Substitutions in a minibinder against a lipocalin family protein

The target is a lipocalin family protein from Yeosuana sp. MJ-SS3.

Target sequence: MITKALNLKPKRVILLATLFMLVINCSKDDSLNNGKDDLSVQNLEKILGIWTFKASTTNGVADVILDPCRLLFNINFESTYASIQEYSGDNCSTIQSTSEDYSINRNTLKVGDFTAEIITLNTSTLIIKYNEGSDAKTELYLK

Starting binder sequence: EEFLARYYSPETLDALIEMIEASGNYSDDDLAENLARMLGFREDDGDPDDFYEYLREYRRRRRR

Predicted starting complex, target first:
Amino acid sequence: MITKALNLKPKRVILLATLFMLVINCSKDDSLNNGKDDLSVQNLEKILGIWTFKASTTNGVADVILDPCRLLFNINFESTYASIQEYSGDNCSTIQSTSEDYSINRNTLKVGDFTAEIITLNTSTLIIKYNEGSDAKTELYLK
Amino acid sequence: EEFLARYYSPETLDALIEMIEASGNYSDDDLAENLARMLGFREDDGDPDDFYEYLREYRRRRRR
Repeated sequence: MITKALNLKPKRVILLATLFMLVINCSKDDSLNNGKDDLSVQNLEKILGIWTFKASTTNGVADVILDPCRLLFNINFESTYASIQEYSGDNCSTIQSTSEDYSINRNTLKVGDFTAEIITLNTSTLIIKYNEGSDAKTELYLK
Repeated sequence: EEFLARYYSPETLDALIEMIEASGNYSDDDLAENLARMLGFREDDGDPDDFYEYLREYRRRRRR
């Protein structure tokens, strides 16, 4: 169920040169300032640990949490990968864990194929923003 | 006011408010409605209008 929402299945079979158009992204070559790199390093340090979903909005409206197991959803950012725990079933006893590579470039967070903007990241609070189709999504995670 | 203290610290409440504002929702009434949804408004918390008014006053004092 949630796999379609997160779109965690990679499609690496079709890795033609078209996917490498991002390799020729020249817009980075003039922005190699240490300040920007420092922000990426700071965010990578701050994001380490277990972040638990608390709330979200869609287009400015609080999402109704129909499945209370969603409040157990967490992402554990380790040094080289992120592990994602999804809970479901009676008493939230079914646990699915997946691992994804992640990266942070300034305020852009990528976890597998998922991309979001970091709005707030400190020792206790992670707020991200992303688009899902035509919907603007904002999510709050707490440590 | 007491269910806010029962559920979240001031830092957590501020984080929820920040998330709602980041989503583009700036109306005080919409903010209070969104917070009530997120905090799990309960029937024993009384009239929701009292909750909304409390949140508006809390936010005003916090903004300075």

All structures and outcomes described here are predictions from computation, and none has been checked by experiment.

The first variant makes the substitution L16Y in helix 2 of the binder, and predicted binding is about the same as for the starting design. Tyrosine replaces a branched aliphatic side chain with an aromatic ring and a hydroxyl group. With either residue, the model cannot place the binder reliably on the target, so there are no dependable contacts to compare. The starting design remains the current lead.

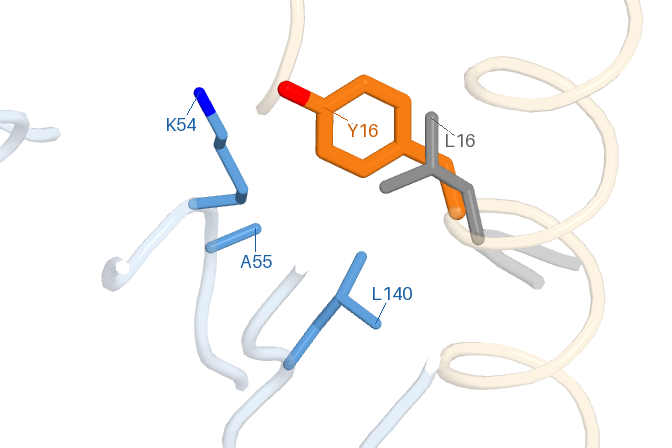
L16Y near target Lys54, Ala55 and Leu140, with the old side chain in gray, the new one in orange and target residues in blue. Each close-up shows one of several predicted models, with close polar atoms joined by dashes; some don't hold up in repeat predictions, and the text doesn't count them.

Combining S23W in helix 2 with N34Y in helix 3 is predicted to weaken binding. Both substitutions exchange a small polar side chain for a large aromatic one. Such rings can bury a lot of surface, but they need room to do it. The binder's position is still uncertain, so contacts cannot explain the loss or assign it to either substitution. Neither is kept.

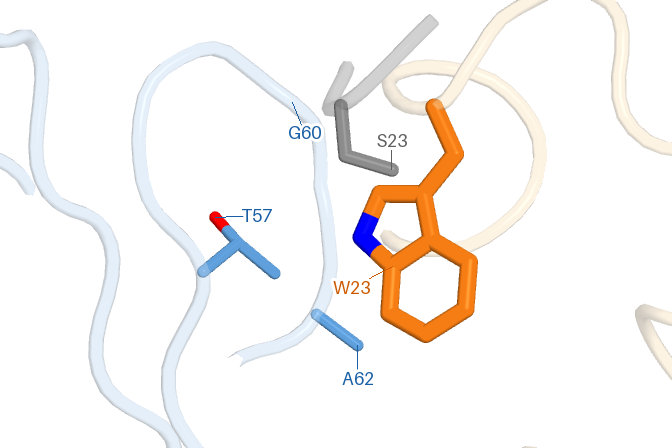
S23W near target Thr57, Gly60 and Ala62, with the old binder laid onto the new pose.

With L16G and M19I, both in helix 2, the modelled interaction gets weaker. Glycine removes the side chain altogether and tends to destabilize helices, while isoleucine is stiffer than methionine and branches close to the backbone. Either could be costly, but without a reliable binding arrangement this is only inference from general chemistry. The current lead keeps Leu16 and Met19.

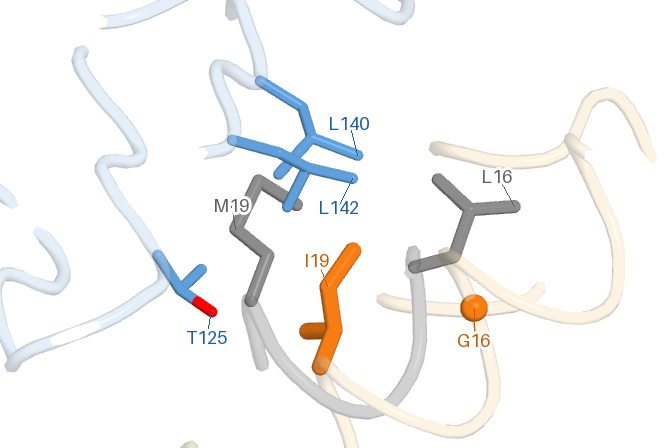
L16G and M19I near target Thr125, Leu140 and Leu142, with the old binder laid onto the new pose.

N34K on its own is computed to be unfavorable. It replaces a short, neutral amide in helix 3 with a long, positively charged side chain. This time the loss belongs to a single substitution, although the model again offers no trustworthy contacts to account for it. Asn34 stays.

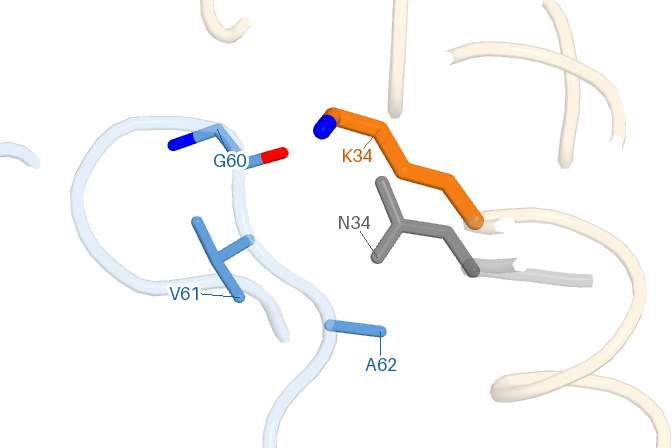
N34K near target Gly60, Val61 and Ala62.

The next variant pairs E18L with S23A in helix 2, and predicted binding is stronger. The binder now takes up a well-defined position on the target. Its Ala23 rests against target Thr57, while its Leu18 just grazes target Ile127. Both substitutions make the helix less polar, and alanine also favors helix formation more than serine does. A less polar helix may settle more easily against these strand residues, though the two effects cannot be separated. This variant becomes the current lead.

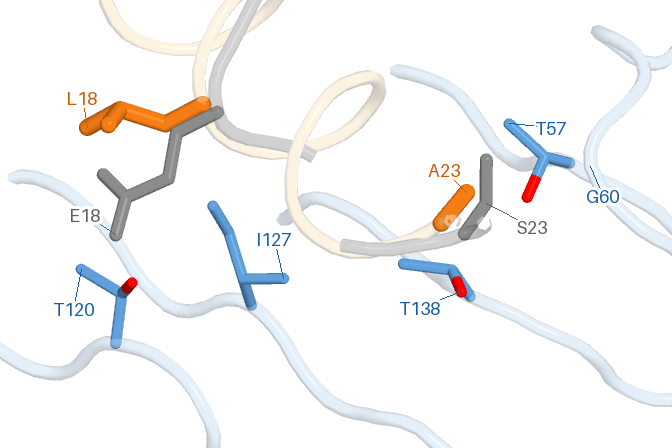
E18L and S23A with target Thr57, Gly60, Thr120, Ile127 and Thr138.

I20L, also in helix 2, is predicted to strengthen binding greatly. The binder's Ile20 had no persistent contact with the target, and Leu20 only brushes target Thr57, which seems too little to explain so large a gain. The two side chains have the same atoms, but leucine branches farther from the backbone and fits a helix more comfortably. It may therefore improve the binder's own packing or the way the helix meets the target. Leu20 is carried forward.

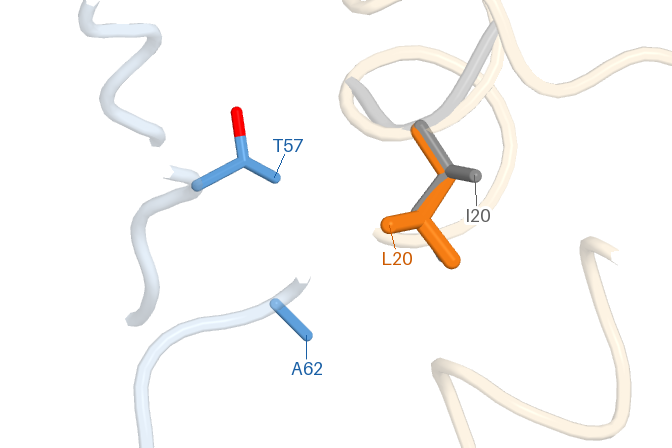
I20L beside target Thr57 and Ala62.

When P10R and L16Y are made together in helix 2, the modelled interaction gets stronger. Binder position 10 has no lasting target contact as either proline or arginine. At position 16, leucine lay against target Leu140, and tyrosine keeps that contact while also reaching target Ala55. Meanwhile, binder Met19 loses its contact with target Ile127.

The broader ring plausibly covers more of this nonpolar patch, but an indirect contribution from Arg10 cannot be excluded. L16Y made no real difference in the starting design, so its value may depend on a binder that is already well seated. Both substitutions join the current lead.

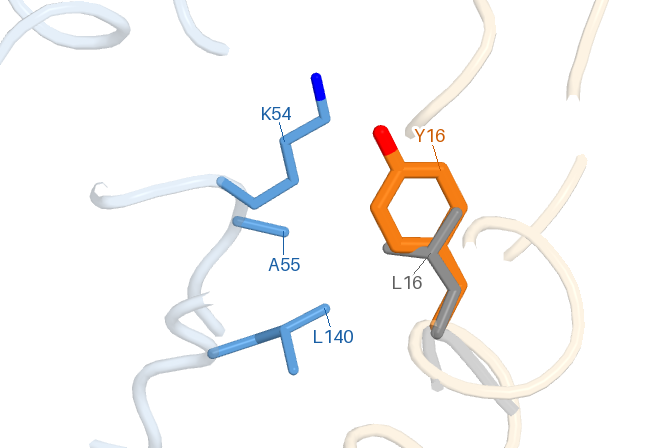
L16Y with target Lys54, Ala55 and Leu140.

E1S leaves predicted binding essentially unchanged. The position lies in the loop at the binder's N terminus, and neither glutamate nor serine stays in touch with the target. Removing a negative charge here appears to matter little, so the current lead retains Glu1.

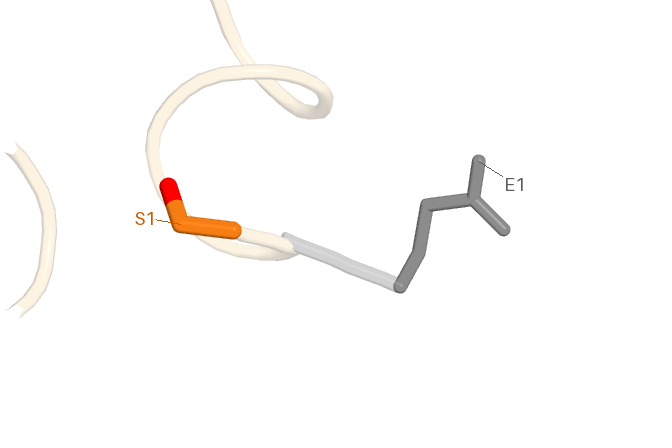
E1S, with the old binder laid onto the new pose and no target residue close enough to be drawn.

With A22P in helix 2, predicted binding is much weaker. In the current lead, the backbone of binder Ala22 forms a hydrogen bond with target Lys129. With proline there, the model can no longer settle on a placement for the binder. Proline has no backbone amide hydrogen, and its ring crowds the preceding helical turn, so it probably distorts the segment that meets Lys129. Even a residue that interacts through its backbone can be sensitive to side-chain choice. Ala22 is retained.

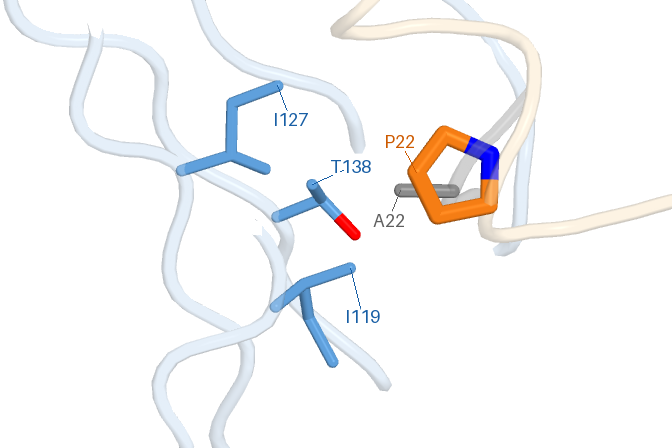
A22P near target Ile119, Ile127 and Thr138, with the variant laid onto the earlier design's pose.

A variant carrying N34Q in helix 3 and R64Q at the C terminus is computed to bind about as well as the current lead. Binder Asn34 both hydrogen bonds to the backbone of Ala62, in a target loop, and nestles against that residue. Gln34 preserves the hydrogen bond but loses the close packing, and binder Arg37 loses contact with target Val64. Binder position 64 makes no sustained contact in either form. Keeping an amide that can bond to the loop may be what matters at position 34. Neither substitution is adopted.

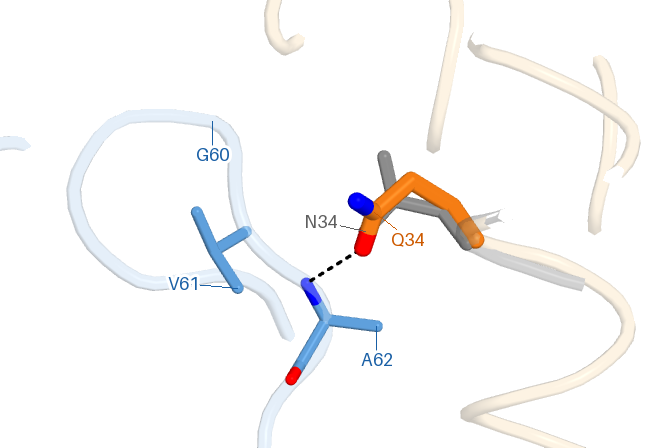
N34Q beside target Gly60, Val61 and Ala62.

L20I, which restores the original residue in helix 2, is predicted to weaken binding. Leu20 in the current lead lightly touches target Thr57 and Ala62, and isoleucine maintains neither contact. Elsewhere, binder Met19 gains a contact with target Ile127 and binder Met38 gains one with target Ala55, yet these do not make up the loss. Leucine is thus preferred over isoleucine in two different backgrounds, which supports the idea that side-chain shape matters here. The current lead keeps Leu20.

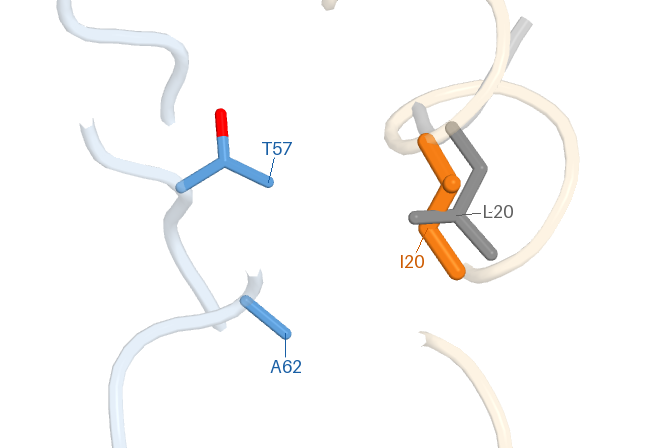
L20I beside target Thr57 and Ala62.

The modelled interaction gets weaker with M19Q in helix 2 plus M38Y in helix 3. Binder Met19 spreads across target Ala55, Ser56, Thr57, Thr138, Glu139 and Leu140. Gln19 covers a narrower area, touching Ile127 and Leu140 and hydrogen bonding to Thr138. Binder Met38 contacted target Ala62, and Tyr38 extends to Ala55 and Ser56 as well, with a hydrogen bond to the Ser56 backbone. Binder Ala23 gains target Thr138, but the Ala22 hydrogen bond to target Lys129 disappears, as does the Arg37 contact with target Val64.

New hydrogen bonds do not guarantee a gain, because polar groups must give up water to form them. Losing methionine's broad nonpolar coverage is a plausible cause here, and so is the added bulk of tyrosine. Both substitutions are dropped.

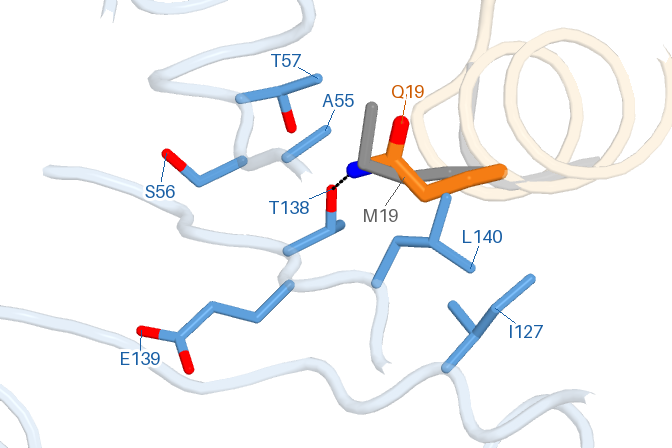
M19Q among target Ala55, Ser56, Thr57, Ile127, Thr138, Glu139 and Leu140.

R6Q, in helix 1, has no appreciable effect on predicted binding. Neither the charged arginine nor the neutral glutamine keeps up a contact with the target, which fits a position outside the interface. The current lead is unchanged.

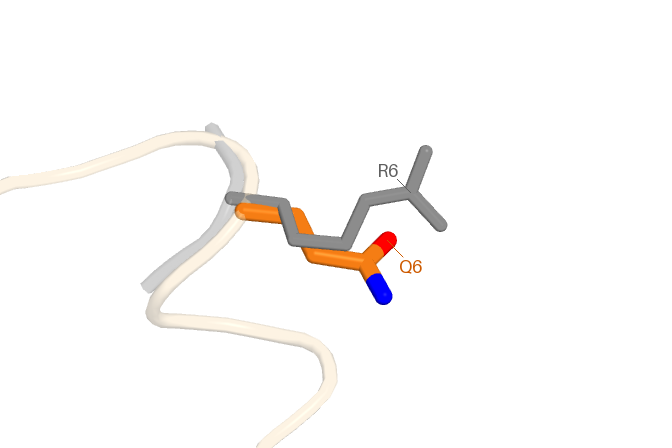
R6Q, with no target residue close enough to be drawn.

Making A15T and Y16E together in helix 2 is computed to be strongly unfavorable. The binder shifts to a different pose. Its Ala15 and Tyr16 both lay against target Leu140, with Tyr16 also covering Ala55. In the variant, Thr15 meets target Ile119, while Glu16 contacts target Thr120 and Ile127 and hydrogen bonds to Thr120. A charged carboxylate is a poor match for the nonpolar patch that tyrosine occupied, and threonine is less suited to a helix than alanine. Either may drive the shift, and the current lead takes neither.

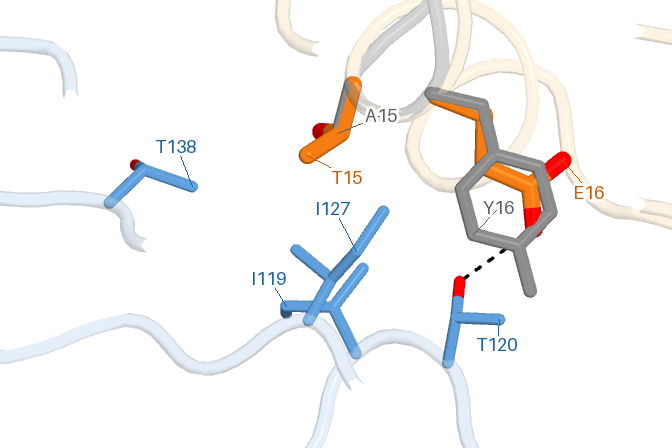
A15T and Y16E near target Ile119, Thr120, Ile127 and Thr138, with the old binder laid onto the new pose.

A23H, in helix 2, is predicted to weaken binding sharply. Binder Ala23 sits against target Thr57, whereas with histidine the binder no longer has a dependable position on the target. The likely explanation is that the helix comes too close to the target here to admit a ring. That also fits the earlier loss with tryptophan at this position, although that variant carried a second substitution. Ala23 stays.

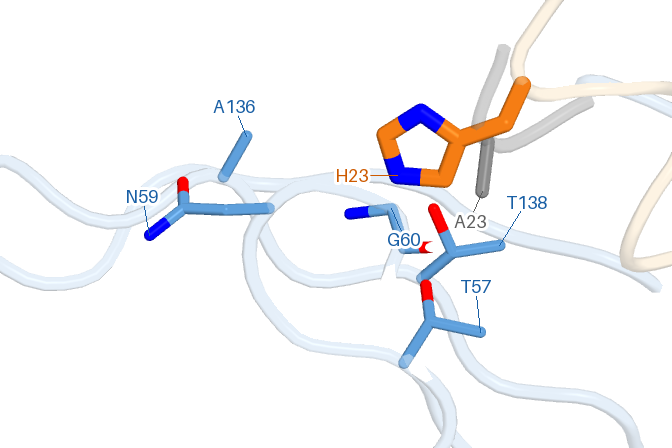
A23H near target Thr57, Asn59, Gly60, Ala136 and Thr138.

With M38A in helix 3, predicted binding is stronger. Binder Met38 pressed against target Ala62, and alanine makes only glancing contact with it. In helix 2, however, binder Ala15 gains a contact with target Thr125, and Met19 regains target Ile127. Trimming position 38 may let the binder settle more closely on the strands, a reading consistent with the loss seen in the Tyr38 variant. The Ile127 contact alone is unlikely to explain the gain, since it also appeared with L20I. This variant becomes the current lead.

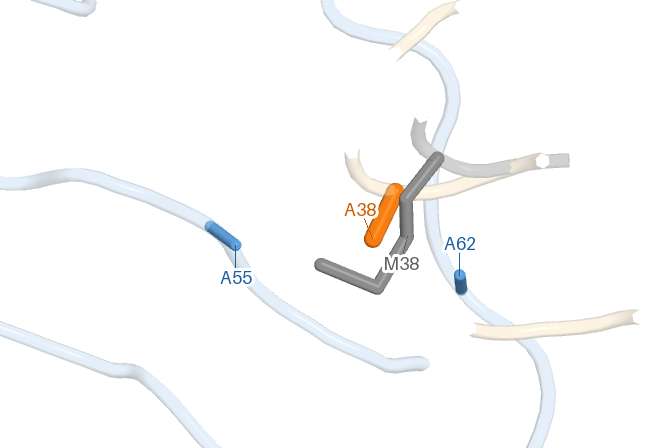
M38A beside target Ala55 and Ala62.

That design is the best overall. It carries P10R, L16Y, E18L, I20L, S23A and M38A, has a confidently modelled interface, and is predicted to bind far more strongly than the starting design.

Final binder sequence: EEFLARYYSRETLDAYILMLEAAGNYSDDDLAENLARALGFREDDGDPDDFYEYLREYRRRRRR

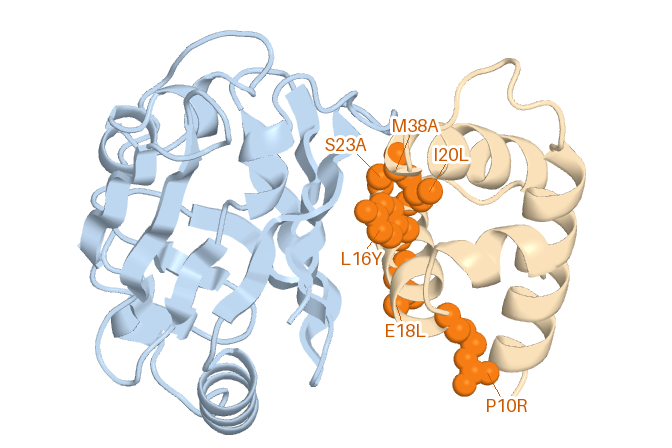
The whole final complex, with the target in pale blue, the binder in pale orange and the side chains that differ from the start as orange spheres.

The predictions favor a binder that lays a largely nonpolar helical face across the target's strands. In helix 2, Thr12 meets target Leu142, Ala15 meets Thr125 and Leu140, and Tyr16 covers Ala55 and Leu140. Met19 is central, reaching target Ala55, Ser56, Thr57, Ile127, Glu139 and Leu140. A large ring at binder position 16 and a flexible nonpolar chain at 19 appear to suit this surface, though the evidence comes mostly from paired substitutions. Position 20 favors leucine over isoleucine. Position 22 appears to need an undistorted backbone for its hydrogen bond to target Lys129, and position 23 favors a small side chain against target Thr57 and Thr138.

The neighboring target loop offers backbone hydrogen bonds. Binder Asn25 bonds to Gly60, while Asn34 and Arg37 bond to Ala62, with Arg37 also lying against Val61. The predictions favor a neutral amide at binder position 34 and alanine over methionine at 38, and they are indifferent to the changes tried at 1 and 6. They argue against proline at 22, a bulky ring at 23 and lysine at 34. Less certainly, because other substitutions accompanied them, they also disfavor glycine or glutamate at 16, isoleucine or glutamine at 19, threonine at 15, and tyrosine at 34 or 38.